# Fitting a minibinder to a Pseudomonas DUF4145 protein

The surface covered by this 68-residue minibinder combines a stretch of helices, mixing greasy and polar side chains, with the loop at the start of the target's chain. The target is a DUF4145 domain-containing protein from Pseudomonas.

Target: MEMDDLHPAASEFLSKHSSLFDKHFPPDLDDESMVLKAHLLLEAALRDFTSNLVAHPQHLDGARFRFTQVLSLAKALCPHDFGALNDLVWTCAKHLNDLRNTMAHELEPDPSKIAKQQKVIVDVVNARRRANNTAPTDLRGALAYLFGSTHALFETVLSRMEAKPSE

Starting binder: MYSPLLYQFPKEKKEMERWAERVERGEITEEEMIELARRRAEEMPPEERELYKVGFKIFLEEWRKRRR

A model of the two together, with the target as the first chain:
């Protein structure tokens, strides 16, 4: 029964990124730590996703791509469009990167700018949650929702890859 | 445990948890739970079927891992 077999690439991705999330995204992080960890976790997922979809992933490692380049590559390589799921993932990944850059590159970032950037992410997630008759959430819940959505997209794509004999 | 795909299917996640409890109590077999998931996937709109199927496979893998 196909329902009980997870493609090896999807299984490996699930195992690694679930563990990373559990270890690095505990419920008691402050907002700055939360954003920084979320960005690192999302970047790791993007890098693994793109690595699985290219013939020679060692050349990605050597290219020293930054987050925006890896995000663009993931969008270009992704062979399936599930509509709202893809839109949420790509949109929120961009906004998370912008927020993280504000926090990382400004010694004393404007609190109202930070609040606006956080609100953009939360609003996108809550619009999706409202469409699914689910209560609105806060920043932590929105970032967790983003991870769930990202992993859902990537694991589904990886699960549909053609099996390779040598792996 | 974090269950990423099931954020998209909150009602279905609760349904899967209820199925798993029934298996744990011996009311249905694991094979019967898998068949329930297959039937539910067939009821999903086409665009959601693959997401649901992968979501159940993830749930099943995590549930098997947590069992002693």
């Amino acid at each position: 029964m196909e329902m009980d077999d997870l493609h090896p690439a999807a299984s490996e991705f699930l195992s690694k990124h679930s563990s990373l999330f559990d270890k690095h995204f505990p419920p008691d992080l402050d907002d700055e730590s939360m954003v920084l960890k979320a960005h690192l976790l999302l970047e790791a997922a993007l890098r693994d996703f793109t690595s699985n979809l290219v013939a020679h992933p060692q050349h990605l490692d050597g290219a020293r791509f930054r987050f925006t380049q890896v995000l663009s590559l993931a969008k270009a390589l992704c062979p399936h469009d599930f509509g709202a799921l893809n839109d949420l993932v790509w949109t929120c990944a961009k906004h998370l990167n912008d927020l993280r850059n504000t926090m990382a590159h400004e010694l004393e970032p404007d609190p109202s700018k930070i609040a606006k950037q956080q609100k953009v992410i939360v609003d996108v997630v809550n619009a999706r949650r409202r469409a699914n008759n689910t209560a609105p959430t806060d920043l932590r819940g929105a970032l967790a929702y983003l991870f769930g959505s990202t992993h859902a997209l990537f694991e589904t794509v990886l699960s549909r890859m053609e099996a390779k004999p040598s792996e | 445990m974090y269950s990423p795909l099931l954020y998209q299917f909150p009602k279905e996640k609760k349904e899967m948890e209820r199925w798993a409890e029934r298996v744990e109590r011996g009311e249905i077999t694991e094979e019967e739970m898998i068949e329930l998931a297959r039937r539910r996937a067939e009821e999903m709109p086409p665009e959601e079927r693959e997401l649901y199927k992968v979501g159940f496979k993830i749930f099943l893998e995590e549930w098997r891992k947590r069992r002693r």

Every structure and outcome here is computed by a model, so treat them as plausible but untested. Swaps are always in the binder, and each mutant is compared with the parent, the best design so far.

## 1. Positions 4 and 18

Q: What happens with leucine in place of Pro4 and glutamate in place of Arg18?

A: Computed binding goes down. The model cannot place this mutant reliably. Pro4 rests on the target's Gly148 and His151 in the parent, while Arg18 has no lasting contact.

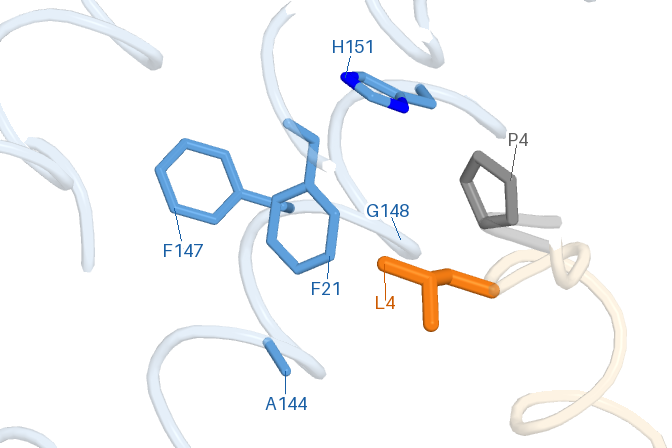
Leucine in place of Pro4 near target Phe21, Gly148 and His151, with the old side chain gray, the new orange and the target blue. In every panel, a dashed line is a polar contact in that particular model; the text follows the consensus of the predictions, so the two can differ.

## 2. Positions 51 and 54

Q: How about phenylalanine in place of Leu51 and alanine in place of Val54?

A: The mutant ranks lower, and its docking is uncertain. Leu51 normally meets the target's Phe82, Leu85 and Thr156, and Val54 meets Glu155 and Thr156. Resizing both may spoil the fit.

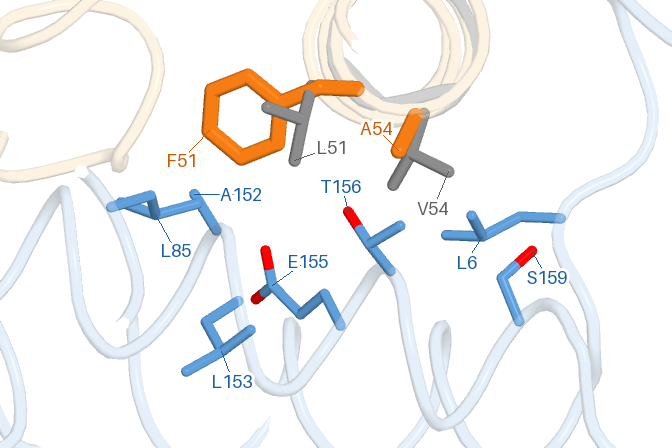
Phe51 and Ala54, overlaid on the parent's pose, by target Leu85, Glu155 and Thr156.

## 3. Positions 7 and 37

Q: And valine in place of Tyr7, with proline in place of Ala37?

A: A predicted loss, with no dependable placement. Tyr7 covers the target's Ala144 and Tyr145. Ala37 only grazes its Met3, but proline could disrupt the binder's third helix.

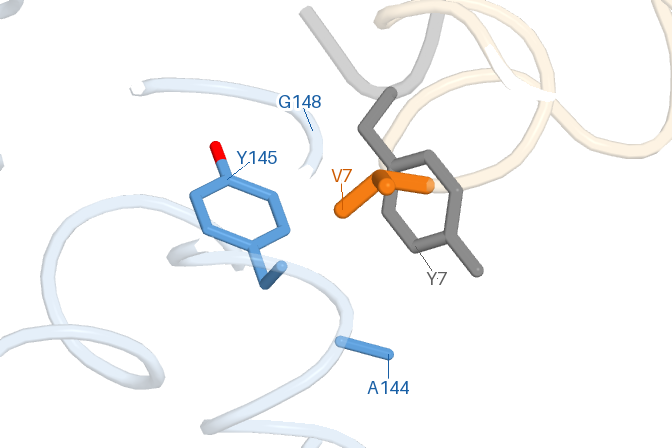
Valine in place of Tyr7, near target Ala144 and Tyr145.

## 4. Positions 8 and 56

Q: What about glycine in place of Gln8 and leucine in place of Phe56?

A: This comes out behind in the prediction, without a clear docked position. Glycine cannot reproduce Gln8's hydrogen bond to the target's Ser149, and leucine shrinks a side chain lying against its Met3.

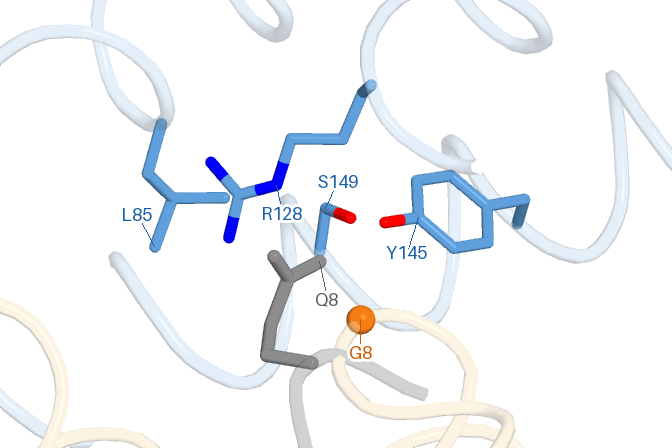
Glycine in place of Gln8, near target Leu85 and Ser149.

## 5. Positions 2, 37 and 38

Q: What follows from leucine in place of Tyr2, tyrosine in place of Ala37 and tryptophan in place of Arg38?

A: Computed binding falls, and the pose is unresolved. Tyr2 lies against the target's Phe21 and hydrogen-bonds to the backbone of Phe147 and Gly148. The other swaps might crowd its Met3.

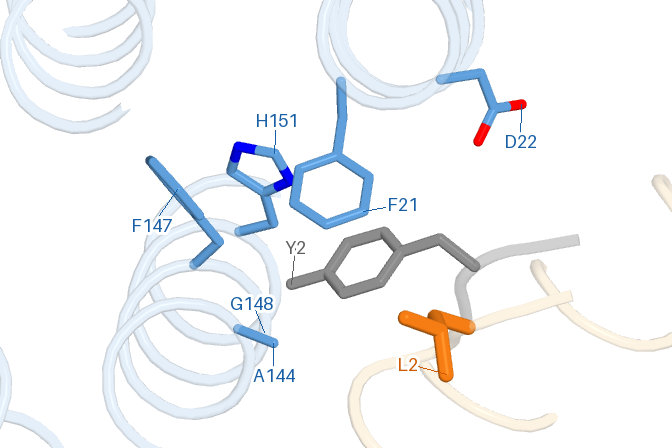
Leu2, overlaid on the parent's pose, by target Phe21 and Phe147.

## 6. Positions 5 and 53

Q: How do glutamate in place of Leu5 and alanine in place of Lys53 fare?

A: A large predicted gain makes this the new parent. Glu5 keeps leucine's contact with the target's Ala152. Ala53 touches Met1 as well as Met3, and the binder's Arg38 gains a hydrogen bond to Met1's backbone. Removing the long lysine may let that loop settle closer, though neither swap is tested alone.

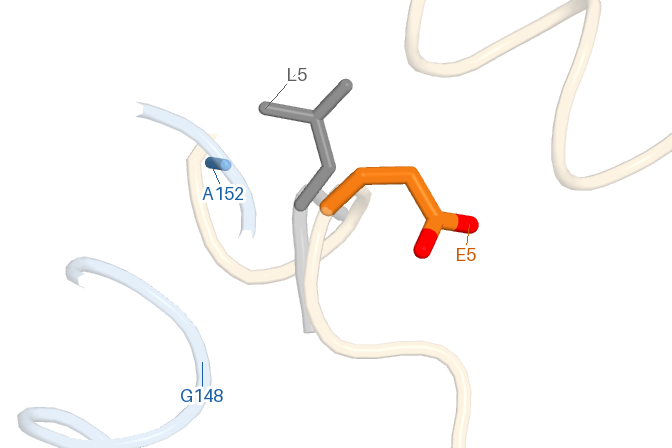
Glutamate in place of Leu5, near target Gly148 and Ala152.

## 7. Positions 2 and 10

Q: What about leucine in place of Tyr2, now with valine in place of Pro10?

A: It ranks far lower, with no trustworthy pose. The aromatic ring against the target's Phe21 and Phe147 disappears. Pro10 merely brushes the target's Thr134, but could help shape the binder.

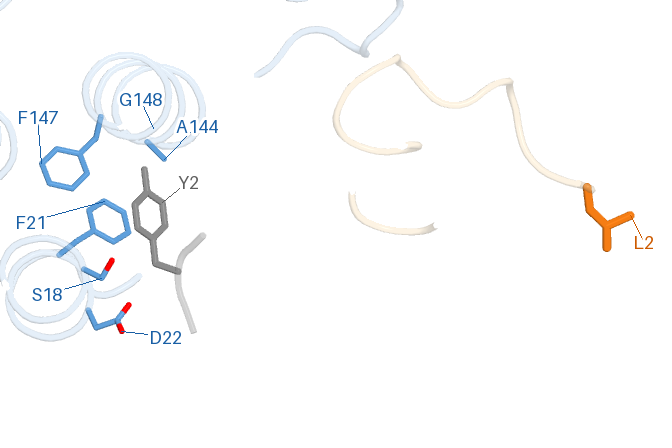
Leu2, overlaid on the parent's pose, by target Ser18, Phe21 and Phe147.

## 8. Positions 34 and 58

Q: And lysine in place of Ile34, with valine in place of Ile58?

A: Computed binding goes up, and both swaps carry forward. Lys34 still touches the target's Met3. Val58 keeps Leu6 and Leu14 but leaves Glu155, perhaps a better match for a greasy side chain.

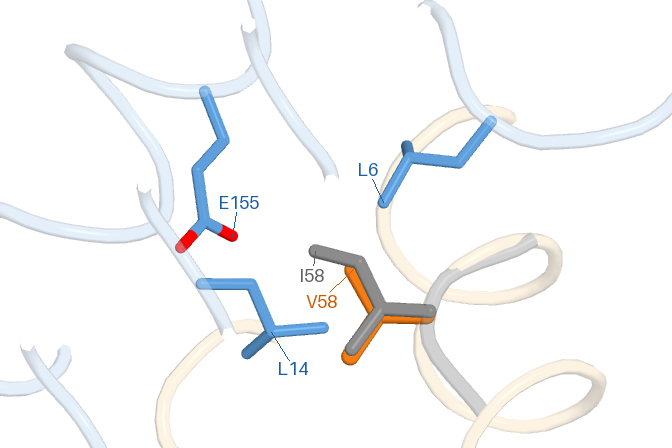
Valine in place of Ile58, near target Leu6, Leu14 and Glu155.

## 9. Positions 2 and 7

Q: What comes of phenylalanine in place of Tyr2 and glutamate in place of Tyr7?

A: The mutant comes out far behind in the prediction. Tyr2's light touch on the target's Phe21 and Ala144 vanishes. Glu7 holds Tyr145 but gives up Ala144 and Gly148. Either swap could be responsible.

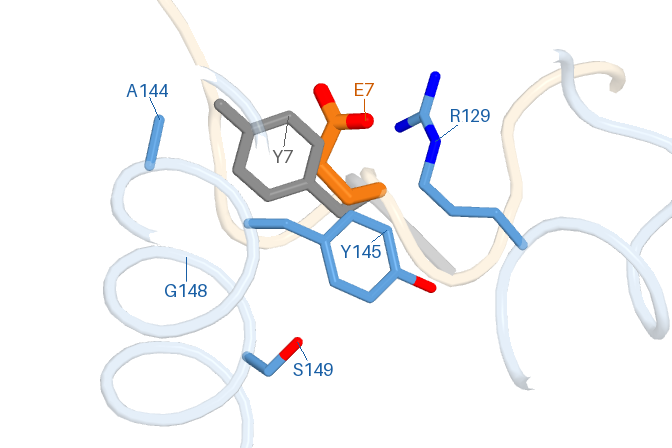
Glutamate in place of Tyr7, near target Ala144, Tyr145 and Gly148.

## 10. Positions 7 and 56

Q: How about arginine in place of Tyr7 and tryptophan in place of Phe56?

A: Computed binding drops steeply, and no convincing complex emerges. Arginine may be repelled by the target's nearby Arg129, or tryptophan may be too bulky against its Met3.

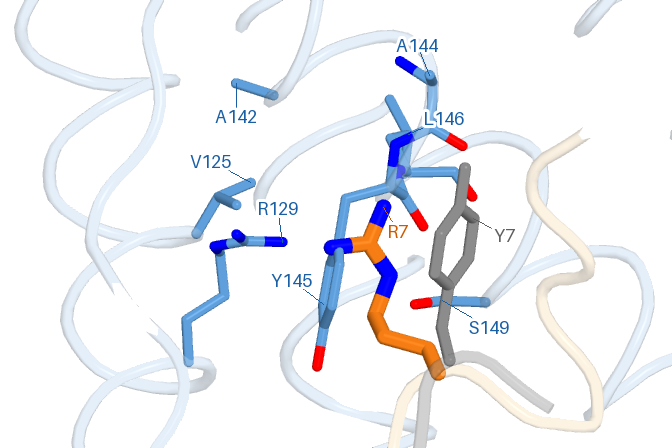
Arg7, overlaid on the parent's pose, by target Arg129 and Tyr145.

## 11. Positions 54 and 61

Q: What happens with serine in place of Val54 and aspartate in place of Glu61?

A: A large predicted loss. Ser54 hydrogen-bonds to the target's Glu155 and touches Ala152, but valine's packing on Glu155 and Thr156 is gone. The shorter Asp61 loses the hydrogen bond to Ser11. New salt bridges to the target's Asp4 evidently do not compensate.

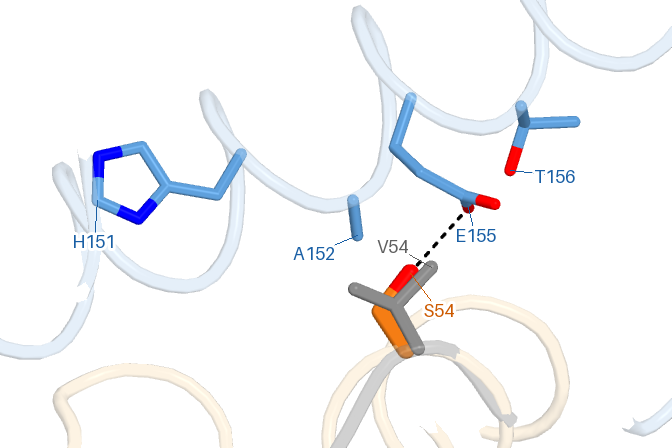
Serine in place of Val54, near target Glu155 and Thr156, with the old binder overlaid on the new pose.

## 12. Positions 5 and 49

Q: And glutamine in place of Glu5, with tyrosine in place of Arg49?

A: The mutant ranks lower. Glutamine removes a like-charge pairing with the target's Glu155, but trades a hydrogen bond to His151 for one to Ala152's backbone. Tyr49 loses arginine's contact with the target's Met1.

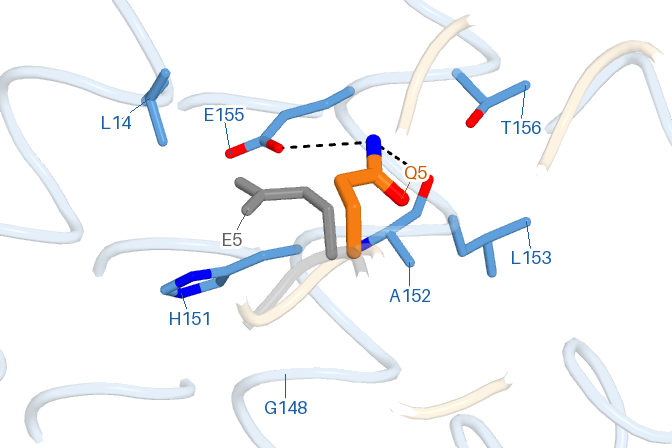
Glutamine in place of Glu5, near target His151, Ala152 and Glu155.

## 13. Positions 6, 7 and 8

Q: What about phenylalanine in place of Leu6, glutamate in place of Tyr7 and isoleucine in place of Gln8?

A: This comes out ahead in the prediction and becomes the parent. Ile8 exchanges hydrogen bonds for packing on the target's Leu85, Tyr145 and Ser149, suggesting this spot accepts a nonpolar group. Glu7 retains Ala144 and Tyr145, while position 6 stays off the interface. Glu7 is therefore workable here, casting some suspicion on Phe2 in mutant 9.

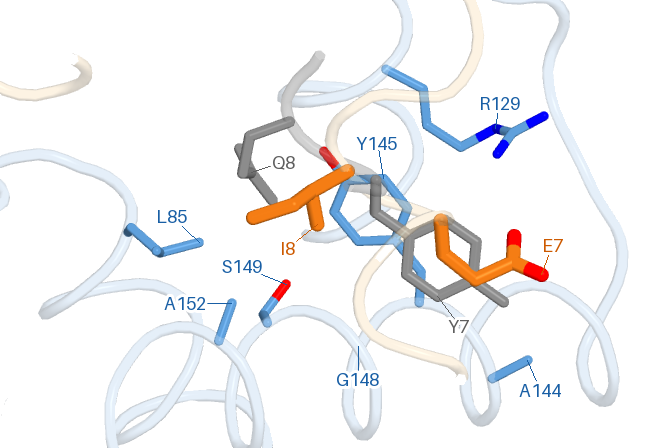
Ile8 and Glu7 replacing glutamine and tyrosine, near target Leu85, Tyr145 and Ser149.

## 14. Positions 14 and 41

Q: How do glutamate in place of Lys14 and leucine in place of Ala41 fare?

A: Computed binding is about level, so the parent stays. Leu41 sits more fully on the target's Met1 and Met3, but the binder's Ala37 and Arg38 lose hold of Met3, possibly an even trade. Position 14 stays clear of the target.

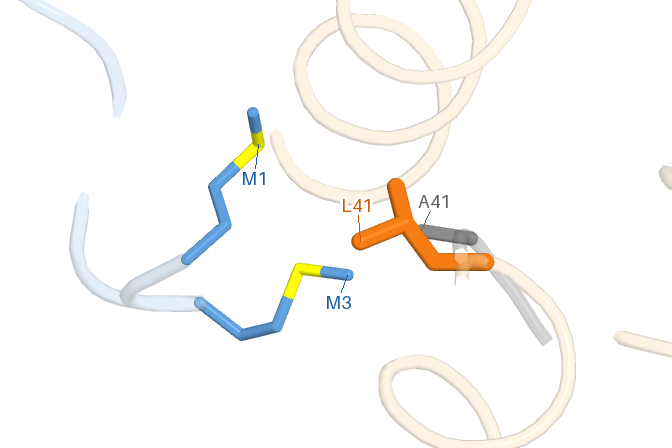
Leucine in place of Ala41, near target Met1 and Met3.

## 15. Positions 8 and 48

Q: What follows from glycine in place of Ile8 and glutamine in place of Glu48?

A: It ranks much lower. Glycine abandons the target's Leu85, Tyr145 and Ser149, only skimming Asn132, and neutral Gln48 loses a salt bridge to Arg128. Both losses plausibly matter.

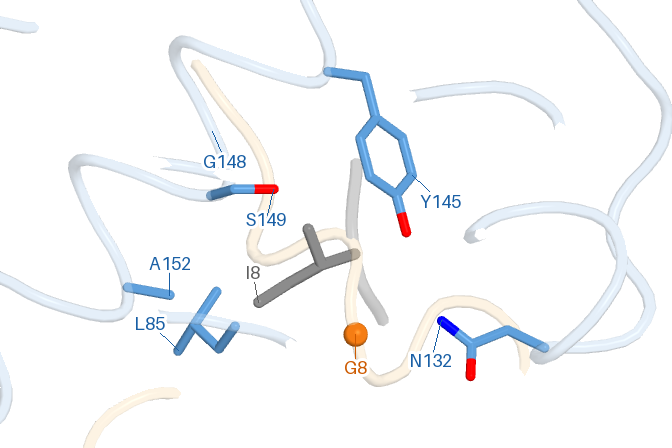
Glycine in place of Ile8, near target Leu85, Tyr145 and Ser149.

## 16. Positions 17 and 68

Q: And leucine in place of Glu17, with glutamine in place of Arg68?

A: A predicted gain, and the mutant takes over as parent. Neither position steadily touches the target before or after, so the contacts leave this unexplained.

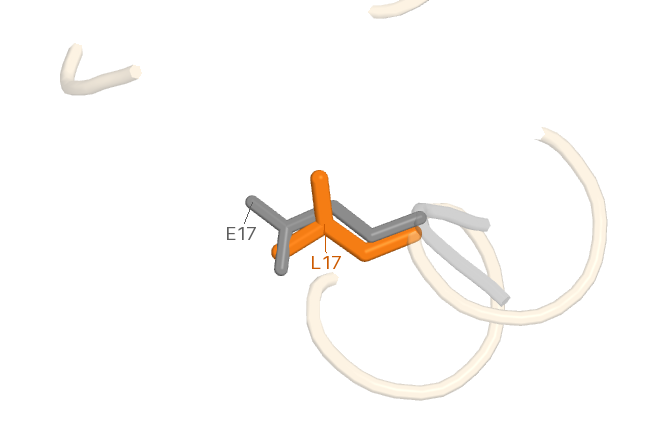
Leucine in place of Glu17, with no target residue close enough to draw.

## 17. Positions 10 and 53

Q: What about leucine in place of Pro10 and leucine in place of Ala53?

A: Computed binding goes down sharply, leaving the placement in doubt. Ala53 nestles against the target's Met1 and Met3, where leucine may not fit. Losing Pro10, beside the target's Thr134, could also contribute.

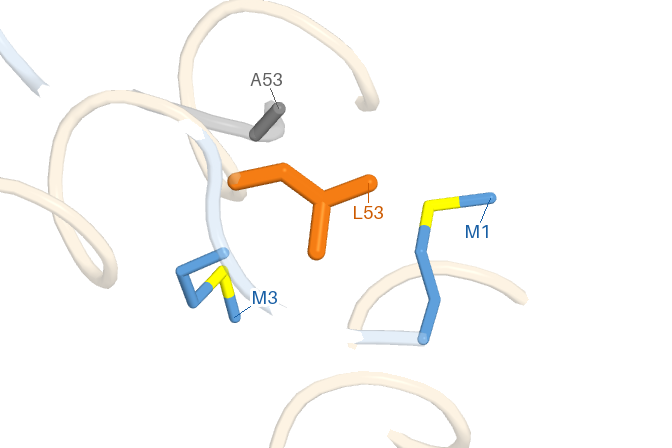
Leucine in place of Ala53, near target Met1 and Met3.

## 18. Positions 7 and 8

Q: What comes of lysine in place of Glu7 and glycine in place of Ile8?

A: The mutant falls far behind in the prediction and has no settled pose. Lysine reverses the charge beside the target's Ala144 and Tyr145, while glycine removes the side chain covering Tyr145, Ser149 and Ala152.

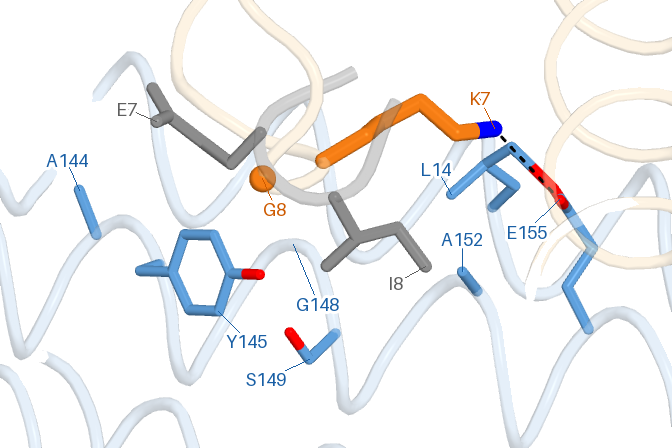
Lys7 and Gly8 replacing glutamate and isoleucine, near target Tyr145, Ser149 and Ala152.

## What this target wants

The best design is mutant 16, which includes the swaps from mutants 6, 8 and 13. It ranks far above the start, with a confidently predicted interface.

Final binder: MYSPEFEIFPKEKKEMLRWAERVERGEITEEEMKELARRRAEEMPPEERELYAVGFKVFLEEWRKRRQ

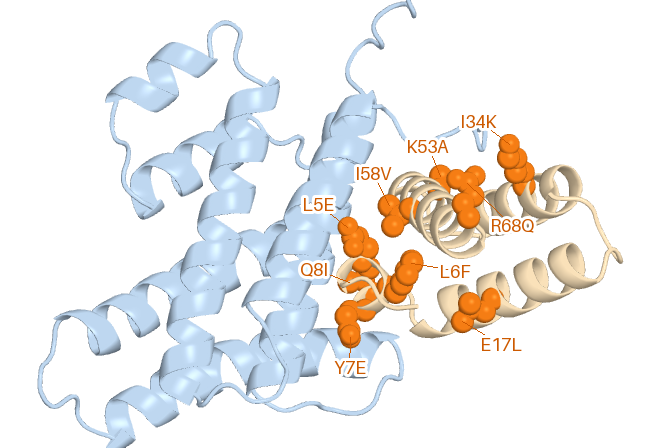
The final complex, target pale blue and binder pale orange, with changed side chains as orange spheres.

Because swaps came in groups, individual preferences remain inferences. In and just before the binder's first helix, the predictions favor Tyr2 and Pro4 against the target's Phe21, glutamate at 5 by His151, glutamate or tyrosine at 7, and isoleucine at 8 over Tyr145 and Ser149.

In the binder's fourth helix, they favor modest nonpolar side chains: Leu51 and Val54 around the target's Thr156, and Val58 on its Leu6 and Leu14. Small Ala53 and aromatic Phe56 cradle the target's Met3, while Glu61 reaches its Ser11.

The predictions argue against glycine at 8, positive charge at 7, bulk at 53, shrinking Val54, and replacing Tyr2 or Pro10.